Designing an antibody against a DUF3253 domain

How does an antibody grip a surface that mixes aromatic rings, charged side chains and exposed backbone? Covering nonpolar atoms is usually favorable, but each polar group stripped of water needs a new partner. This is the problem posed by a site of helices and loops on a DUF3253 domain-containing protein from Lecanorineae.

Target sequence: MAEAEFHHRDVLRPHLDRLLSSRDYPKTICPSEVPRALTAAELRACGASDWRSLMPAVRDILWNMREKGEVEILQKGSLVPQGIDLGDVKGPIRARKVSSARS

Starting antibody Fv: VH: EVQLVESGAEVKKPGASVKVSCKASGYKFIYYGIHWVRQAPGQRLEWMGWIGRYTGDTKYSQKFQDRVTITRDTSASTAYMELSSLRSEDTAIYYCARMKPGKLYLSELTGGDYLDYWGQGTLVTVSS VL: QSALTQPASVSGSPGQSITISCTGTSSDVGSLDYVSWFQQHPGKAPKLMLYDVSKRASGVSSRFSGSKSGNTASLTISGLQAEDEADYYCSSEAEPFVEVFGGGTKLTVL

This is the structural model for those sequences.
């Protein structure tokens, strides 16, 4: 990848994948674990002065993964209903890999 | 080719505000940060602030933090610097500069960030 | 709030080598691992010459070289030419995304 075209998702995604895989179904992660796992160098490479600045990016990645059937997003122990935009979800969310029991 | 084209010269009275634009072309705007640096006549370069790639985070020089606001319009590939409560001492050329991010290797930086392309500068004159 | 200290001026004759120093404190500027050097001719924007202490920007002559020892970075120009007459600035970061510039050095070619 060209140095100047390195997208912040390319830094975040490996951490997200690792954290999701570290939890056996039905356990979940908090999305904030992802940017908190970045090294200082990685955080800087994302152009962020604070890990909190990357929370919208992490939520966007999770939303796209949910649309592809790769993760589930939960609130207070319940799946967030189909058809709700992640931008309209208020309060803390949790995420987990979709169970592979049926595939 | 990479270009940063700044807005034209401005003449302002003390107490006014100025907003300088910096239009980028020849590269993908959100992949690079933008710094603002000024230079009063015959004086040294003086860093004012930064807006970050992707996130649009900002940091400001302590000297200017109460008066400077740096913004961007990513759909227009343009960064802005607004300086308020102008004084005669703010008479200077205002530059934007693109920040090329350092490379990562095994989650560590192998080099730093650096200012590789500069705008032509915008003269702001503050006089009564 | 930190400053990098440069000599106000240096001079040399065509064909000579000259060196411009840039000194910082460890408490104000960090380790000087990522020093850049800029050339500025009168009425022009600064031009990046060196970055990461010693790496030349694209199109910059090999007559320009850089080094660091302790808290002092140096720009060396060999084979001095008339067009090298300009102001030269070093810069370093004080913290991530925060730049500090030296006071500048006027190079005169006699």
């Amino acid at each position: 990848m060209a140095e100047a075209e390195f997208h912040h998702r390319d830094v975040l995604r490996p951490h997200l994948d690792r954290l999701l895989s570290s939890r056996d179904y039905p356990k979940t992660i908090c999305p904030s674990e992802v940017p908190r796992a970045l090294t200082a160098a990685e955080l800087r490479a994302c152009g962020a002065s604070d890990w909190r600045s990357l929370m919208p990016a992490v939520r966007d990645i999770l939303w796209n993964m949910r649309e592809k059937g790769e993760v589930e997003i939960l609130q207070k122990g319940s799946l967030v209903p189909q058809g709700i935009d992640l931008g309209d979800v208020k309060g803390p969310i949790r995420a987990r890999k979709v169970s592979s029991a049926r595939s | 080719e990479v270009q940063l084209v700044e807005s034209g010269a401005e003449v302002k009275k003390p107490g006014a505000s100025v907003k300088v634009s910096c239009k980028a072309s020849g590269y993908k705007f959100i992949y690079y940060g933008i710094h603002w640096v000024r230079q009063a006549p015959g004086q040294r370069l003086e860093w004012m602030g930064w807006i970050g790639r992707y996130t649009g985070d900002t940091k400001y020089s302590q000297k200017f933090q109460d008066r400077v606001t740096i913004t961007r319009d990513t759909s227009a590939s343009t960064a802005y610097m607004e300086l308020s409560s102008l004084r005669s001492e703010d008479t200077a050329i205002y530059y934007c500069a693109r920040m090329k991010p350092g490379k990562l290797y095994l989650s560590e930086l192998t080099g730093g960030d650096y200012l590789d392309y500069w705008g032509q500068g915008t003269l702001v004159t503050v006089s009564s | 709030q930190s400053a990098l200290t440069q000599p106000a001026s240096v001079s040399g004759s065509p064909g000579q080598s000259i060196t411009i120093s840039c000194t910082g404190t460890s408490s104000d500027v960090g380790s000087l691992d990522y020093v850049s050097w800029f050339q500025q001719h009168p009425g022009k924007a600064p031009k990046l010459m060196l970055y990461d202490v010693s790496k030349r920007a694209s199109g910059v002559s090999s007559r320009f070289s850089g080094s660091k020892s302790g808290n002092t970075a140096s720009l060396t120009i060999s084979g001095l030419q008339a067009e090298d007459e300009a102001d030269y600035y070093c810069s370093s970061e004080a913290e991530p995304f925060v730049e500090v510039f030296g006071g500048g050095t006027k190079l005169t070619v006699l």

Every structure and outcome here is a computed prediction, untested by experiment. H: and L: mark the antibody's heavy and light chains, each numbered sequentially, and unprefixed residues belong to the target. Each mutant is made from, and compared with, the incumbent, the best design so far.

Problem. Is H:tyrosine 54 to serine, in CDR-H2, deleterious to binding?

Solution. Yes, it is predicted to be deleterious. Tyrosine rests against target His7 and His8 and hydrogen-bonds to the backbone of Phe6 and His7. Serine offers only a hydrogen bond to His8, probably poor compensation for losing the ring. The starting design remains the incumbent.

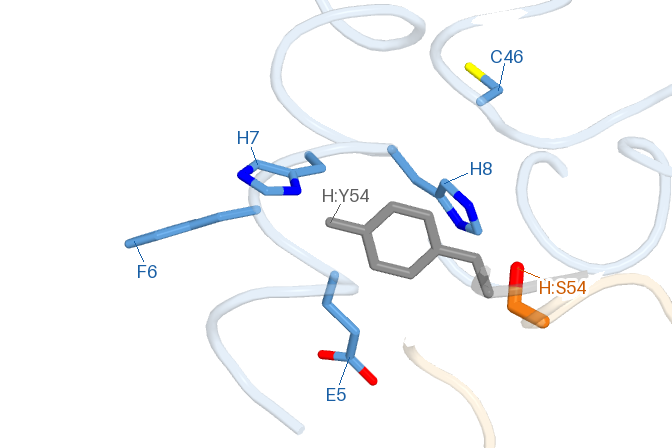
H:tyrosine 54 (gray) to serine (orange), with target residues including Phe6, His7 and His8 in blue. In every panel, a dashed line is a polar contact in that particular model; the discussion ignores those that don't recur across predictions.

Problem. In which direction does H:serine 107 to glycine, in CDR-H3, push binding?

Solution. Nowhere; predicted binding stays about level. Serine touches and hydrogen-bonds to Glu42, whereas glycine merely grazes Ala41. That bond seems dispensable, perhaps because water serves the glutamate equally well. We keep serine.

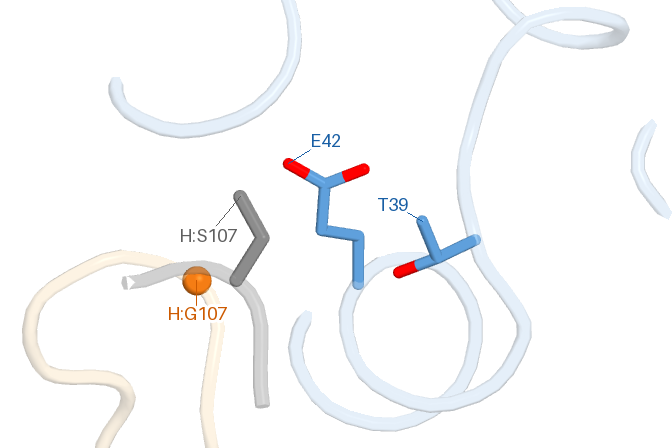
H:serine 107 to glycine, with target Thr39 and Glu42.

Problem. Is H:tyrosine 31 to methionine, in CDR-H1, together with H:glutamate 108 to aspartate, in CDR-H3, harmful or helpful?

Solution. Very harmful, by prediction. The tyrosine lies against Glu5 and His7, while the glutamate only brushes Ala41. The mutant cannot be placed reliably on the target, so its contacts are unknown. Losing the ring is a plausible cause, but we cannot separate the edits, and both are dropped.

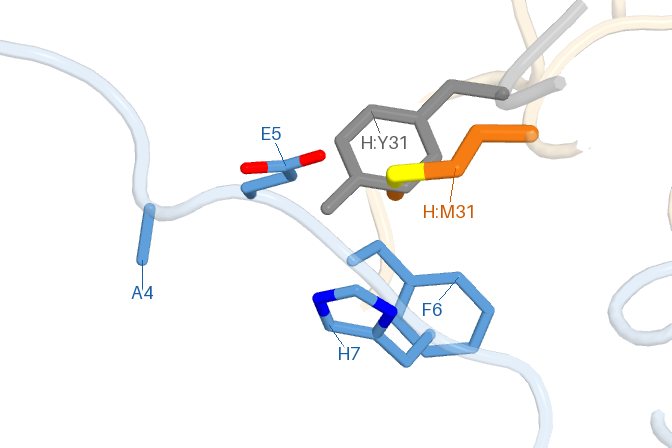
H:tyrosine 31 to methionine, with target Glu5, Phe6 and His7.

Problem. Is H:tyrosine 54 to phenylalanine deleterious to binding?

Solution. No; it is predicted to be advantageous. Removing the hydroxyl sacrifices the backbone hydrogen bonds, but the ring still meets His7 and His8, and H:Tyr31 gains contact with Phe6. Set beside the serine mutant, this suggests that the ring is what matters, and that the hydroxyl may not repay the cost of shedding water. This mutant becomes the incumbent.

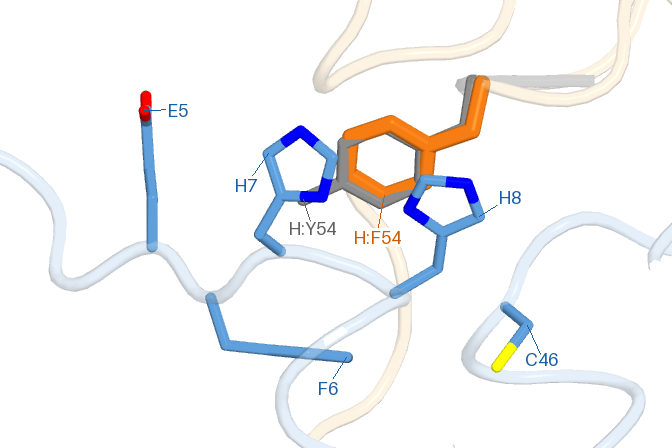
H:tyrosine 54 to phenylalanine, with target Phe6, His7 and His8.

Problem. In which direction do H:glycine 102 to proline and H:leucine 104 to phenylalanine, both in CDR-H3, push binding?

Solution. Upward, in the prediction. Leucine touches Ala41, Glu42 and Ala45; phenylalanine instead settles against Phe6, Asp10 and Val11. Proline skims Phe6, where glycine has no lasting partner. H:Pro101 also gains Phe6, while H:Ser107 loses its bonds to Thr39 and Glu42. Better cover for Phe6 and a stiffer loop may both contribute, though neither edit can claim the credit alone. We carry both forward.

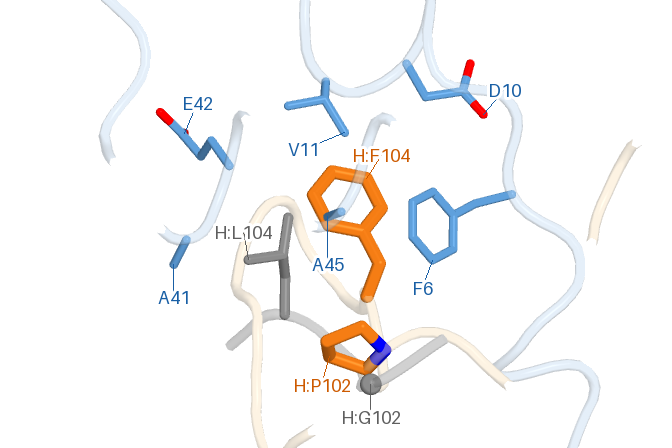
H:glycine 102 to proline and H:leucine 104 to phenylalanine, with target Phe6, Asp10, Val11 and Ala45.

Problem. Is H:phenylalanine 104 to serine harmful or helpful?

Solution. Severely harmful, as modelled. Serine gives up Asp10 and Val11 and scarcely reaches Phe6. Although H:Tyr105 picks up contact with Phe6, this patch appears to need nonpolar bulk at H:104. The incumbent stands.

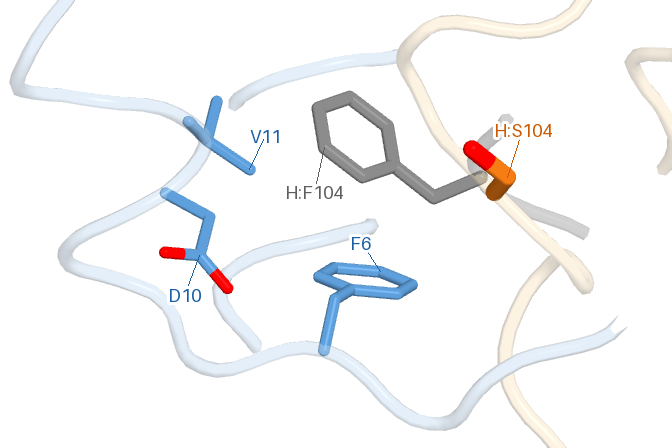
H:phenylalanine 104 to serine, with target Phe6, Asp10 and Val11.

Problem. Is H:tyrosine 32 to aspartate, in CDR-H1, deleterious to binding?

Solution. Yes, predicted binding weakens. Tyrosine hydrogen-bonds to Glu5, whereas aspartate finds no stable partner, and H:Tyr31 and H:Arg53 lose contacts with Phe6. Aspartate is probably too short, and its negative charge may repel Glu5. We keep tyrosine.

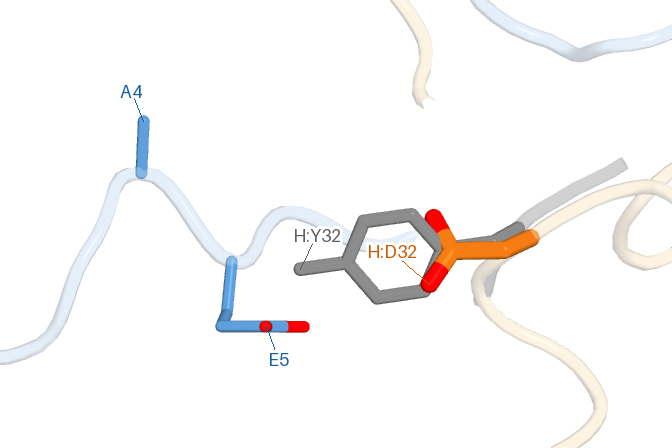
H:tyrosine 32 to aspartate, with target Ala4 and Glu5.

Problem. In which direction does H:glycine 52 to threonine, in CDR-H2, push binding?

Solution. Nowhere much; computed binding stays put. Glycine hardly meets Gly47, while threonine sits against it and bonds to its backbone. However, H:Trp50 and H:Arg53 lose their contacts with Gly47, so gains and losses may cancel. The incumbent is unchanged.

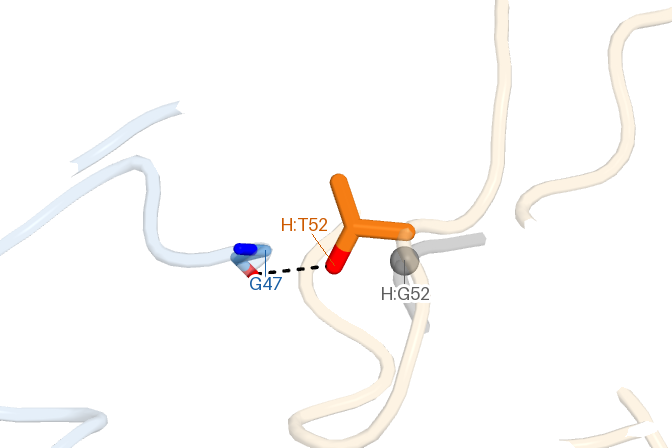
H:glycine 52 to threonine, with target Gly47.

Problem. Is H:glycine 52 to arginine harmful or helpful?

Solution. Very harmful, the prediction says. No trustworthy bound arrangement emerges, so there are no new contacts to read. Since even glycine grazes Gly47, the gap probably accommodates threonine but not a long, charged side chain. Glycine stays.

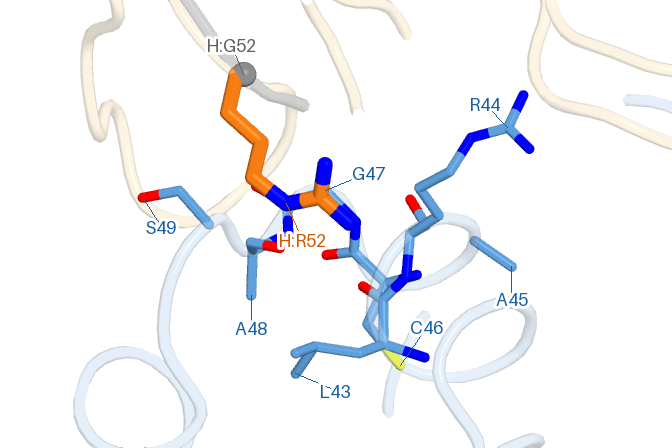
H:glycine 52 to arginine, laid onto the incumbent's pose, with target residues Leu43 through Ser49.

Problem. Is H:proline 101 to leucine, in CDR-H3, deleterious to binding?

Solution. Yes, it is computed to be deleterious. Proline lies against Phe6; leucine meets Ala45 instead, and H:Phe104 trades Asp10 for Glu42 and Ala45. Proline's constrained backbone may help aim the loop toward the Phe6 patch. We retain it.

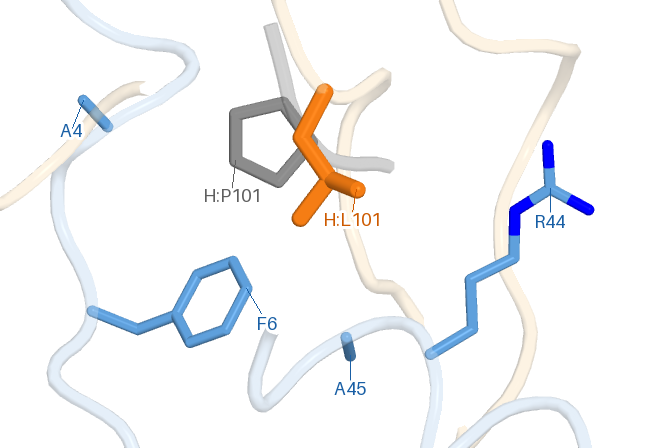
H:proline 101 to leucine, with target Phe6, Arg44 and Ala45.

Problem. In which direction does H:phenylalanine 54 to serine push binding?

Solution. Steeply downward, by prediction. A hydrogen bond to His8 again replaces ring contact with His7 and His8. H:Tyr31 also lets go of Glu5 and Phe6, and H:Tyr32 loses its bond to Glu5, suggesting that the ring helps seat this whole target loop. Phenylalanine stays.

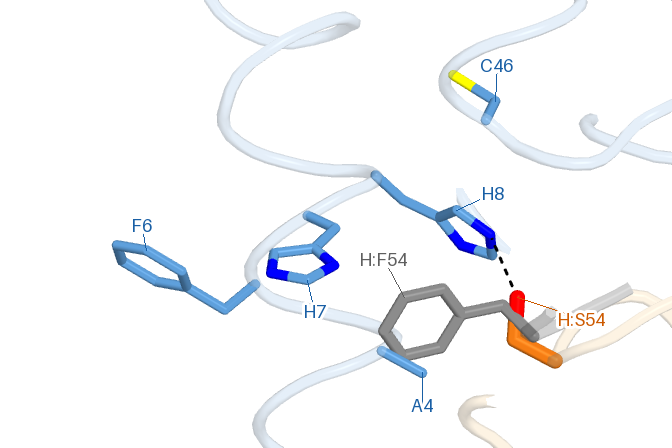
H:phenylalanine 54 to serine, with target Phe6, His7 and His8.

Problem. Is H:lysine 59 to asparagine, in CDR-H2, harmful or helpful?

Solution. Helpful, as modelled. Lysine only brushes Ser49, whereas asparagine hydrogen-bonds to it. A short, neutral amide plausibly suits this small polar partner better than a long, flexible cation. Other contacts shift too: H:Asp57 gains Ala48 and H:Met99 gains Arg44, while H:Trp50 leaves Ser49. This mutant becomes the incumbent.

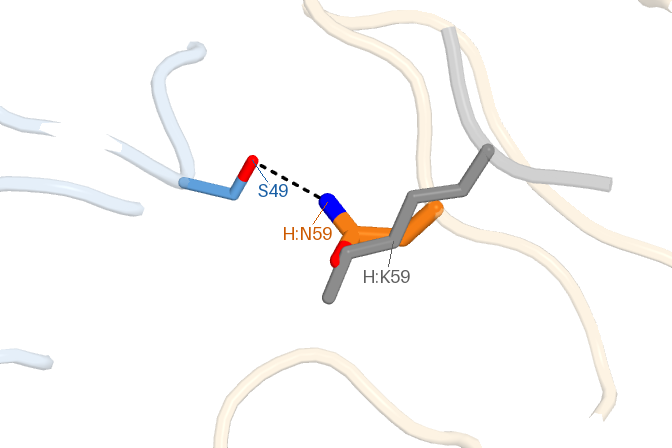
H:lysine 59 to asparagine, with target Ser49.

Problem. Is L:glutamate 99 to tryptophan, in CDR-L3, deleterious to binding?

Solution. Yes, binding is expected to suffer. Glutamate forms a salt bridge with Arg44; tryptophan leans on the arginine but cannot balance its charge. The bond from H:Asn59 to Ser49 also disappears, and either loss may contribute. We keep glutamate.

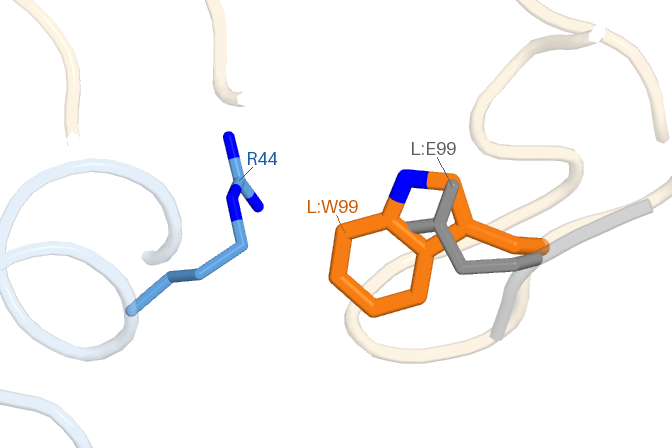
L:glutamate 99 to tryptophan, with target Arg44.

Problem. In which direction does L:serine 54 to threonine, in CDR-L2, push binding?

Solution. Nowhere; predicted binding is about the same. Neither side chain makes sustained contact with the target, so the added methyl group presumably has nothing to act on. The edit is not kept.

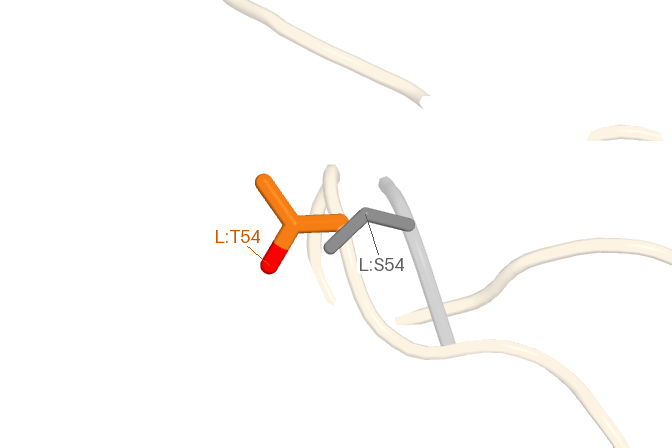
L:serine 54 to threonine, with no target residue near enough to draw.

The best design overall carries H:tyrosine 54 to phenylalanine, H:lysine 59 to asparagine, H:glycine 102 to proline and H:leucine 104 to phenylalanine. It is predicted to bind far better than the starting antibody, with a confidently modelled interface.

Final sequence: VH: EVQLVESGAEVKKPGASVKVSCKASGYKFIYYGIHWVRQAPGQRLEWMGWIGRFTGDTNYSQKFQDRVTITRDTSASTAYMELSSLRSEDTAIYYCARMKPPKFYLSELTGGDYLDYWGQGTLVTVSS VL: QSALTQPASVSGSPGQSITISCTGTSSDVGSLDYVSWFQQHPGKAPKLMLYDVSKRASGVSSRFSGSKSGNTASLTISGLQAEDEADYYCSSEAEPFVEVFGGGTKLTVL

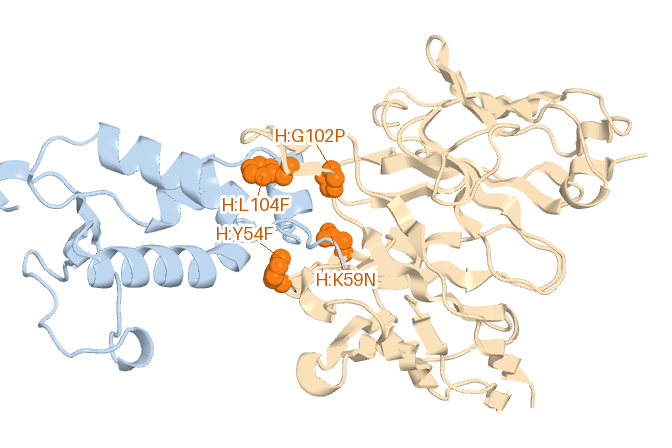
The whole final complex, with the target pale blue, the antibody pale orange and the side chains that differ from the start as orange spheres.

What, then, does this target want? Near its amino terminus, the predictions favor rings: phenylalanine at H:54 against His7 and His8, and phenylalanine at H:104 against Phe6, Asp10 and Val11. They favor proline at H:101 beside Phe6 and tyrosine at H:32 bonding to Glu5. H:Tyr31 and H:Pro102 also belong to this interface, though their separate contributions are unresolved.

Farther along the target, the predictions favor matched polar groups. Asparagine at H:59 bonds to Ser49, while H:Arg53, H:Thr55 and H:Asp57 engage exposed backbone. Arg44 is met by the acids H:Asp113, L:Glu93 and L:Glu99, with L:Phe97 and H:Leu109 covering its helix.

The predictions disfavor serine in place of the rings at H:54 and H:104, aspartate at H:32, leucine at H:101, a long, charged side chain at H:52, and trading the charge at L:99 for bulk. An added hydrogen bond is no guarantee of better predicted binding, since its worth seems to depend on which contacts are given up to make it.